An antibody Fv against a Mucilaginibacter PIN family protein

A phenylalanine closes the target sequence, its ring and backbone lying at one edge of the antibody's site. The target is a putative toxin-antitoxin system toxin component of the PIN family, from Mucilaginibacter. Nothing was measured in a lab, so every structure and outcome here is a computed prediction.

Target sequence: MTIVLDCNIWLSLAISRQTNFLYQLQKSGINVATCQDLFEELSNVLSRSKFKKYFSDVDIKNLLDIYNLITNTYHISKIERVVSDKKDNYLFALSKMAKADYFITGDKLLLQVNKYELTLMVTLSDFKKIVAANF

Starting design: VH: EVQLQQSGAELVKPGSSVKISCKTSGDTSTYLRMNWVKQSHGKSLEWIGNINPKTGNTRYNQKFKGKATLTVDKSSSTAYIQLNSLTSEDSAVYYCARRGTRSAGGAPSGFAYWGQGTTLTVSS VL: DIVMTQSPASLSASVGDTVTITCRASEFVDKLLTWYQQKQGGSPQLLVYAVKFLADAVPSRFSGSGSGTQFSLKINRLQPEDFGTYYCQHFASLPTAFGGGTKLEIK

Modelled complex:
């Protein structure tokens, strides 16, 4: 199984202290796909002053260590327009390149896409149920 | 192509045990669990449980805990269900089933692969 | 445990008819709902996944709809090969559970 986690899912798991779920994905043999654009978006969000009340420097290091441990990086050469927000279209390109089964997001506009190619758009809550039922 | 091949029909006496096999061929590289499903009266479908083919870890529907025991033989890519203390209520068709992985036109959820079914008849 | 209530239990229809089968969950299952078709003497076959997406080679005259706890499978212009039994299933929790089935018979 191959998945894509949007940037806000990485942040949500860290803020809610659910990083054990990320280790569970690796132990289950689930391929967590990423790319340079996702790493840059995550790094930029973690550097913002309004997130510093949620994250110490140690918390940020721990999240990035988990990210580096569990992800496989893909090179994105073609980005098609799927949605109007151009920052989200690289995630669809990543999903296609990695042949992802699931794209996990909380964004309602991305969830309205519902399916892109063979990739199903799901919430984190639904994805946790899928993992619990199948792994 | 993934294919699930089950052992043949069984006719057994009440109080005995039976073991049904499900052999996987094709793509076996996934960590996905093998599921077992009971079909009673040619209509009702009930999920019995599943087993992780790599670790042997099991999950059971509470209704079938104590009735069914799920095992795997990793060397032969074969999953098993053992049914104990058989009664006429255990007479049914038993399926193994597995969810799909990504493929062209494949389903990312639901049971995409089913065995052919094994008919169990418990007769006095 | 989440209970799936499927209706009707049986349905007689003619070739060319449009039929609708419903499935209700006792708890919220969102997108985690699947439909199967089982022809006589065969195993269940995946028909619709994630409420509305057709499995490979399934004709476009099949459509799934619904959300939350209420779901439907619609078959337009019923064909002879569509007769059989239809099941819904949820994957929202363990145990996963099936509806009681709808037997679709030729009139």
């Amino acid at each position: 199984m191959t998945i894509v986690l949007d940037c806000n899912i990485w942040l949500s798991l860290a803020i809610s202290r659910q990083t054990n779920f990320l280790y569970q994905l690796q132990k289950s043999g689930i391929n967590v796909a990423t790319c340079q654009d996702l790493f840059e978006e995550l790094s930029n969000v973690l550097s913002r002053s309004k997130f510093k009340k949620y994250f110490s420097d140690v918390d940020i290091k721990n999240l990035l260590d988990i990210y580096n441990l569990i992800t496989n990086t893909y090179h994105i050469s073609k980005i098609e327009r799927v949605v109007s927000d151009k920052k989200d279209n690289y995630l669809f390109a990543l999903s296609k390149m990695a042949k992802a089964d699931y794209f996990i997001t909380g964004d309602k506009l991305l969830l309205q896409v519902n399916k892109y190619e063979l990739t199903l758009m799901v919430t984190l809550s639904d994805f946790k149920k899928i993992v619990a039922a199948n792994f | 192509e993934v294919q699930l091949q089950q052992s043949g029909a069984e006719l057994v006496k009440p109080g005995s045990s039976v073991k049904i096999s499900c052999k996987t061929s094709g793509d076996t590289s996934t960590y996905l669990r093998m599921n077992w499903v009971k079909q009673s009266h040619g209509k009702s479908l009930e999920w019995i449980g599943n087993i992780n083919p790599k670790t042997g870890n099991t999950r059971y529907n509470q209704k079938f805990k104590g009735k069914a025991t799920l095992t795997v033989d990793k060397s032969s890519s074969t999953a098993y269900i053992q049914l104990n203390s058989l009664t006429s209520e255990d007479s049914a068709v038993y399926y193994c089933a597995r969810r799909g992985t990504r493929s062209a036109g494949g389903a990312p959820s639901g049971f995409a692969y089913w065995g052919q079914g094994t008919t169990l008849t418990v007769s006095s | 445990d989440i209970v799936m209530t499927q209706s009707p239990a049986s349905l007689s229809a003619s070739v060319g008819d449009t039929v609708t089968i419903t499935c209700r969950a006792s708890e919220f299952v969102d997108k985690l709902l699947t439909w199967y078709q089982q022809k006589q003497g065969g195993s269940p076959q995946l028909l619709v996944y994630a409420v509305k997406f057709l499995a490979d080679a399934v004709p476009s005259r099949f459509s799934g709809s619904g959300s939350g706890t209420q779901f439907s499978l619609k078959i337009n212009r019923l064909q002879p090969e569509d007769f059989g039994t239809y099941y819904c299933q949820h994957f929202a929790s363990l145990p996963t559970a099936f509806g009681g089935g709808t037997k679709l018979e030729i009139k």

HC and LC mark the binder's heavy and light chains, each numbered sequentially, and residues without either label belong to the target.

Trial 1 changed LC Y to D at position 49, a framework site where the tyrosine hydrogen-bonded to K115. For this variant, expected binding was far weaker than for the starting design. No reliable pose emerged. Aspartate might seem a natural partner for lysine, but it probably lacked the ring's reach and surface.

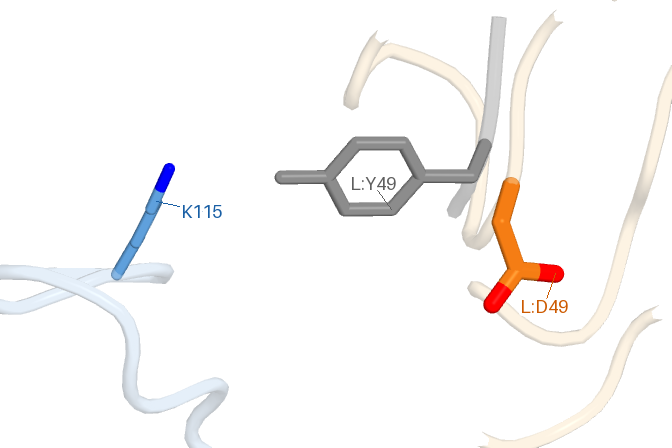
LC Y to D at position 49 is shown near K115, with the old side chain gray, the new one orange and target residues blue. Only one of the repeated predictions is pictured each time, with dashes for its possible hydrogen bonds; the description keeps to bonds found in a majority of the models.

Trial 2 changed HC R to L at position 33, G to S at 106 and P to V at 108. HC R33 had rested against N134 and F135, HC G106 had no lasting contact, and HC P108 lay on L120 with its backbone bonded to Y102. The predicted hold on the target became far looser. The pose was too uncertain to read, and no single change could be blamed.

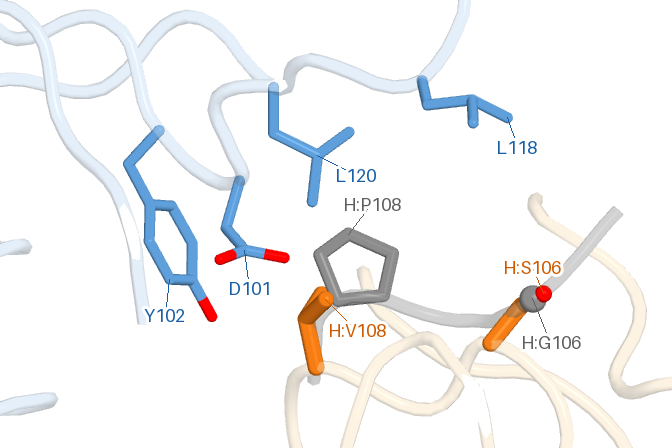
HC P to V at position 108 and G to S at 106 are shown with D101, Y102, L118 and L120.

Trial 3 changed HC G to F at position 105, a CDR-H3 site without lasting target contact. This made predicted binding about the same, so the starting design stayed. The ring found no partner either. HC P108 gained contact with I130, while the loop's hydrogen bonds to Y102 and a backbone bond to D101 disappeared, apparently at little net cost.

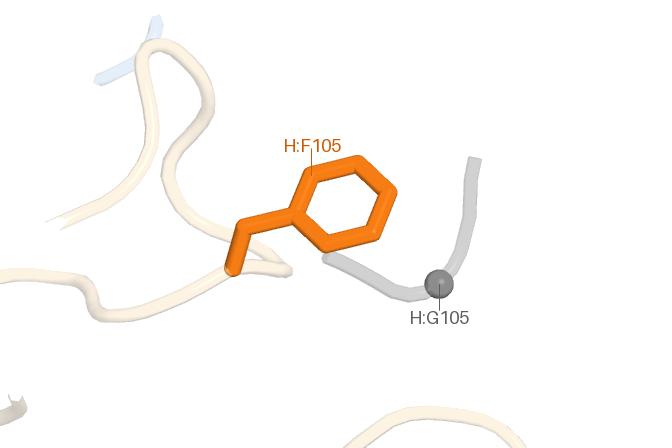
HC G to F at position 105 is shown with the old binder laid onto the new pose and no target residue close enough to draw.

Trial 4 changed HC R to P at position 99, where the arginine hydrogen-bonded to Y102 and touched N134. Relative to the starting design, predicted binding improved greatly, and this became the best design so far. Proline kept only the N134 contact, and LC K31 lost its bond to the M121 backbone. The contacts did not explain the gain, though proline may have stiffened the base of CDR-H3 in a useful shape.

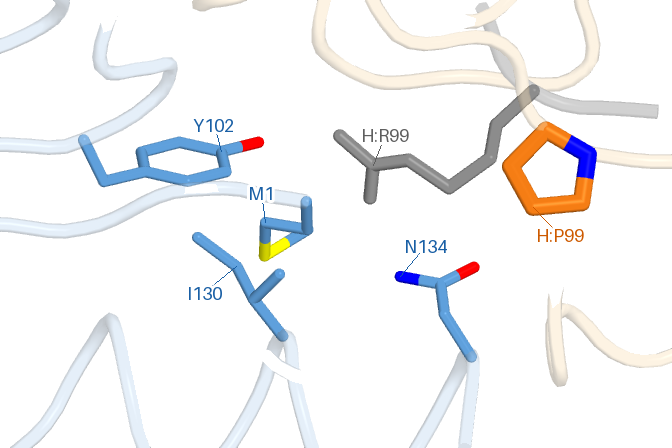
HC R to P at position 99 is shown with M1, Y102, I130 and N134.

Trial 5 changed HC S to Y at position 103, HC P to I at 108 and LC A to L at 92. HC S103 had no lasting contact, the HC P108 backbone bonded to Y102, and LC A92 grazed K129. The prediction was for much weaker binding than the best design so far. Yet the tyrosine reached K99 and L118, the isoleucine kept the backbone bond and pressed on Y102 and I130, and the leucine met K129. Contacts with M1 and D126 were lost, so the added bulk may have shifted the fit.

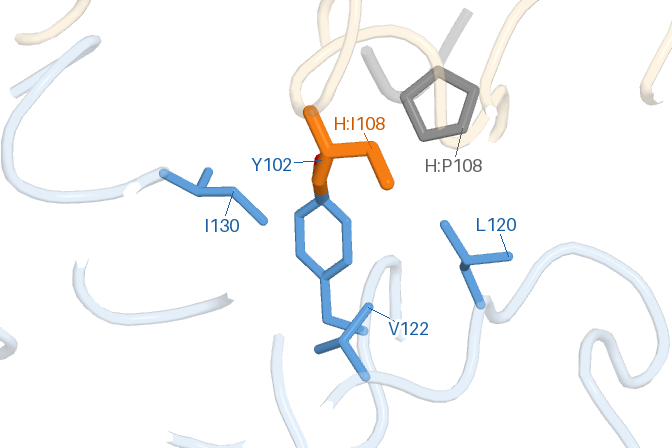
HC P to I at position 108 is shown with Y102, L120, V122 and I130, the old binder laid onto the new pose.

Trial 6 changed HC Y to N at position 31 and LC F to N at 53. The tyrosine had lain against S28 and G29, and the phenylalanine against N114, K115 and L120. The result was a better predicted binder, and both changes were carried forward. HC N31 hydrogen-bonded to the S28 backbone, LC N53 hydrogen-bonded to N114, and LC K52 came to touch N114. Amides plausibly suited these polar patches better than rings, though their contributions could not be separated.

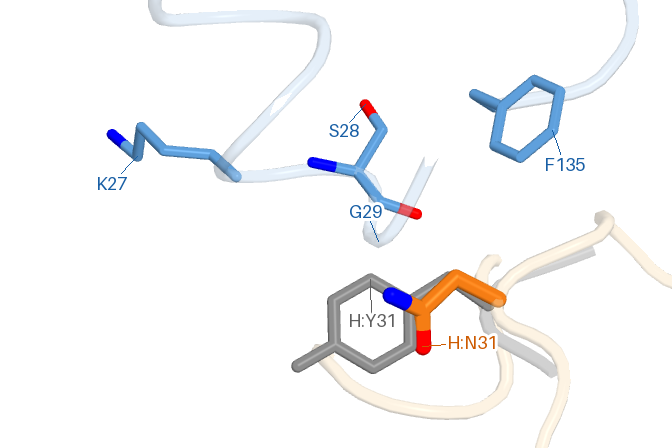
HC Y to N at position 31 is shown with K27, S28, G29 and F135.

Trial 7 changed HC T to V at position 101, where the threonine touched M1. For this variant, expected binding was on par with the best design so far, and threonine stayed. The similarly shaped valine also touched M1, suggesting that the hydroxyl mattered little.

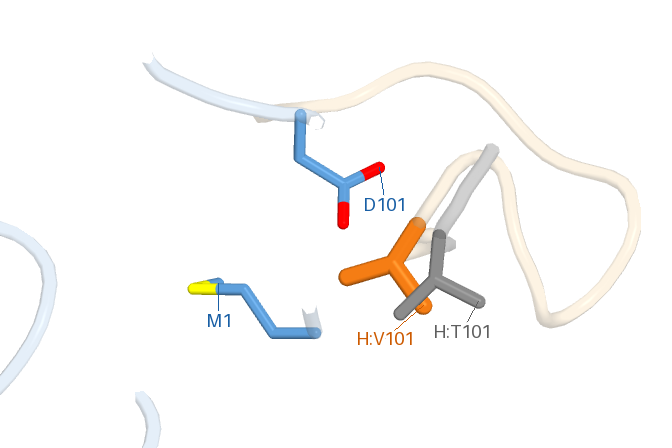
HC T to V at position 101 is shown with M1 and D101.

Trial 8 changed HC N to Q at position 31, K to Q at 54 and S to G at 109. HC N31 had bonded to the S28 backbone, HC K54 had no lasting contact, and HC S109 brushed Y102. The modelled hold tightened, and this became the best design so far. HC Q31 bonded to the backbones of both K27 and S28, while HC Q54 stayed clear of the target. HC G109 took over the backbone bond to Y102 from HC P108. Glutamine's reach and glycine's flexibility may each have helped.

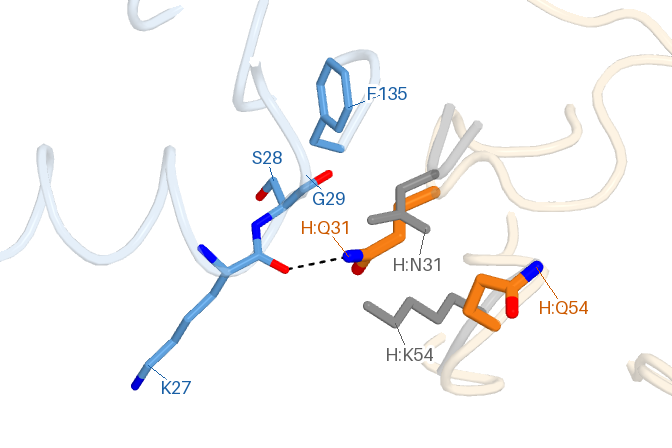
HC N to Q at position 31 and K to Q at 54 are shown with K27, S28, G29 and F135.

Trial 9 changed HC Q to H at position 31, where the glutamine bonded to the K27 and S28 backbones. This made predicted binding weaker, so glutamine stayed. Histidine lay against S28 and G29 without those bonds. K27 and S28 end a helix, where free carbonyls seek donors, and a rigid ring probably could not aim at them.

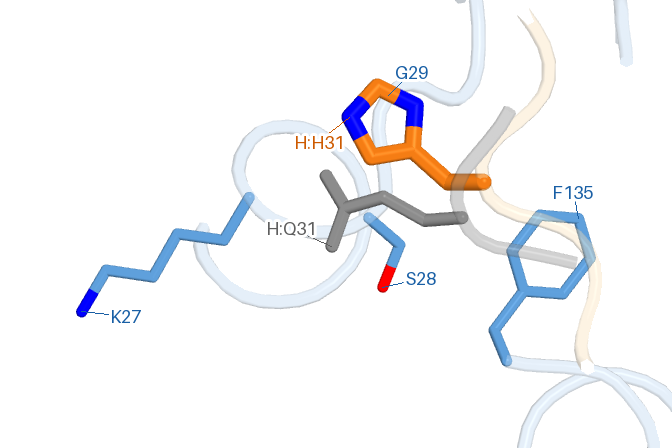
HC Q to H at position 31 is shown with K27, S28, G29 and F135.

Trial 10 changed HC R to F at position 33. The arginine had rested on N134 and F135, bonding backbone to backbone with N134 and also to the F135 backbone. Relative to the best design so far, predicted binding deteriorated sharply. Phenylalanine kept the packing and the N134 bond but not the F135 bond, and HC R59 lost its own bond there. HC Q31 also let go of the K27 and S28 backbones. A positive donor probably suited the chain's end, where a carboxylate would sit.

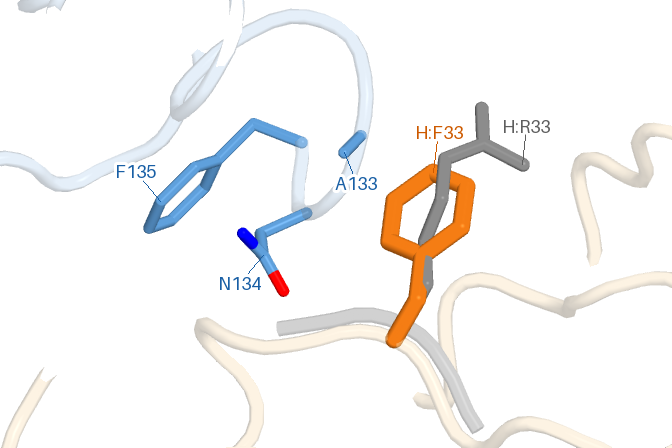
HC R to F at position 33 is shown with A133, N134 and F135.

Trial 11 changed HC R to K at position 59 and LC K to R at 52. HC R59 had bonded to the A132 and F135 backbones, and LC K52 touched N114. The prediction was essentially unchanged binding, and neither change was kept. HC K59 bonded to A132 alone, and LC R52 still touched N114. Preserving length and charge may have been enough.

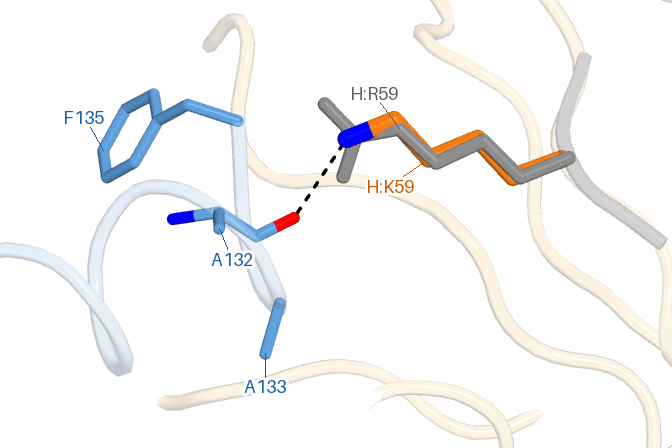
HC R to K at position 59 is shown with A132, A133 and F135.

Trial 12 changed HC Q to I at position 31, HC L to M at 32 and LC K to Q at 52. These had respectively bonded to the K27 and S28 backbones, rested on F135 and touched N114. The result was a worse predicted binder. HC M32 still met F135, but HC I31 only grazed S28 and F135, and LC Q52 only grazed N114. Isoleucine's lack of a side-chain donor was a plausible but unisolated cause.

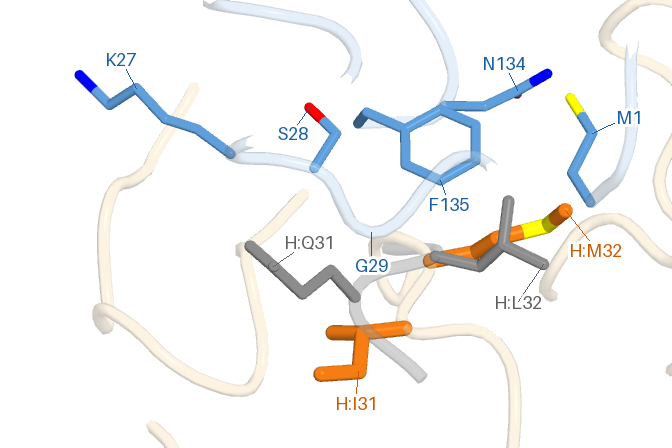
HC Q to I at position 31 and L to M at 32 are shown with M1, K27, S28, G29, N134 and F135.

Trial 13 changed HC Q to Y at position 31, restoring the starting residue where glutamine bonded to the K27 and S28 backbones. For this variant, expected binding was weaker than for the best design so far. Tyrosine spread over S28, G29 and F135 without those bonds, and LC Y49 left L120. Broader packing apparently could not replace well-aimed hydrogen bonds.

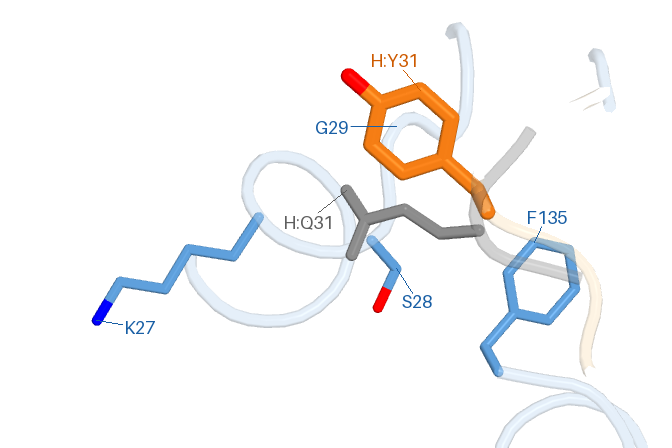
HC Q to Y at position 31 is shown with K27, S28, G29 and F135.

Trial 14 changed HC R to S at position 59 and LC K to N at 31. The arginine had bonded to the A132 and F135 backbones, and the lysine brushed L111, N114, M121 and D126. The modelled hold became much looser. HC S59 made no lasting contact, LC N31 merely skimmed D126, and HC Q31 lost its bonds to K27 and S28. Both changes removed reach and positive charge, so either could have been responsible.

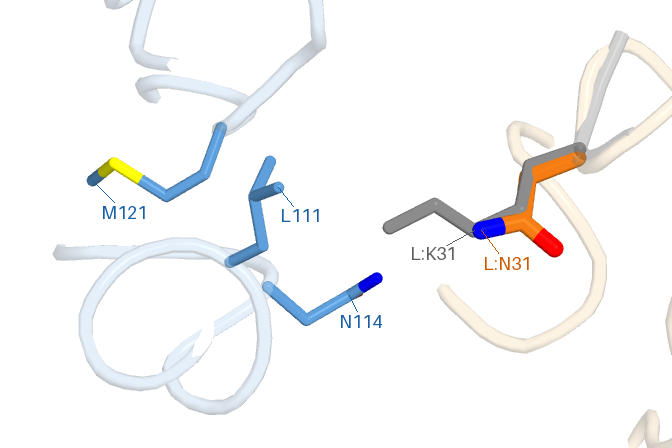
LC K to N at position 31 is shown with L111, N114 and M121.

Trial 15 changed HC R to L at position 33, LC N to F at 53 and LC L to A at 94. HC R33 had held N134 and F135, LC N53 bonded to N114, and LC L94 rested on A133. Together these made predicted binding weaker. HC L33 kept the packing and the N134 bond but not the F135 bond. LC F53 lay on N114, K115 and L120, and LC A94 lost contact. The LC gained other contacts, but HC Q31 and HC N50 lost their bonds to the target backbone. This echoed trial 10, without isolating position 33.

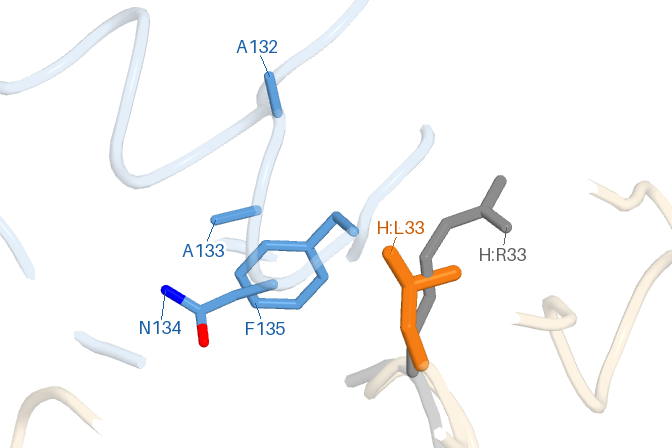
HC R to L at position 33 is shown with A132, A133, N134 and F135.

The overall best came from trial 8 and was predicted to bind far better than the start, with a confidently modelled interface. It carried HC Q31, Q54, P99 and G109, and LC N53.

Final design: VH: EVQLQQSGAELVKPGSSVKISCKTSGDTSTQLRMNWVKQSHGKSLEWIGNINPQTGNTRYNQKFKGKATLTVDKSSSTAYIQLNSLTSEDSAVYYCARPGTRSAGGAPGGFAYWGQGTTLTVSS VL: DIVMTQSPASLSASVGDTVTITCRASEFVDKLLTWYQQKQGGSPQLLVYAVKNLADAVPSRFSGSGSGTQFSLKINRLQPEDFGTYYCQHFASLPTAFGGGTKLEIK

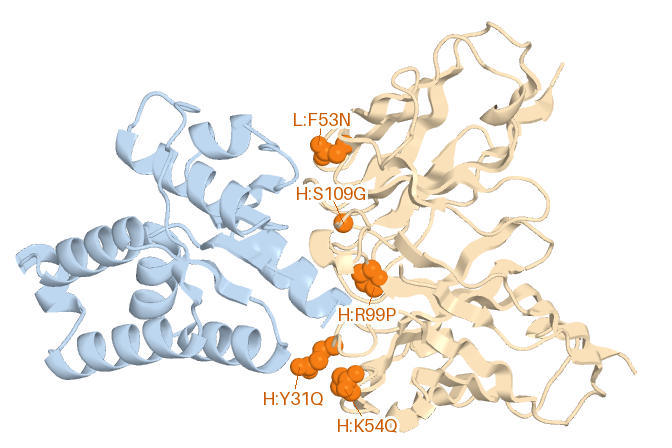
The whole final complex is shown with the target pale blue, the binder pale orange and side chains that differ from the start as orange spheres.

The predictions favored a binder that offered hydrogen bonds to the target's backbone. From A132 to F135, that meant arginine at HC 33 and probably a long, positive side chain at HC 59, with HC N50 bonding to A133 and HC L32 against the F135 ring. At K27 and S28, they favored glutamine at HC 31 over histidine or tyrosine.

In CDR-H3, proline at HC 99 gave the clearest single gain. HC R102, never varied, spanned K99 to D101, L118 and T119, while HC P108 and G109 met Y102. Both variants that replaced HC P108 fared far worse, though each carried other changes. On the LC, the favored design placed Y49 and A50 on L120, an amide at 53 beside N114, and leucines at 32 and 94 against I130 and A133. The predictions argued against aspartate at LC 49, hydrophobic replacements at HC 33, shortening HC R59 and LC K31 together, and adding bulk merely to gain contact.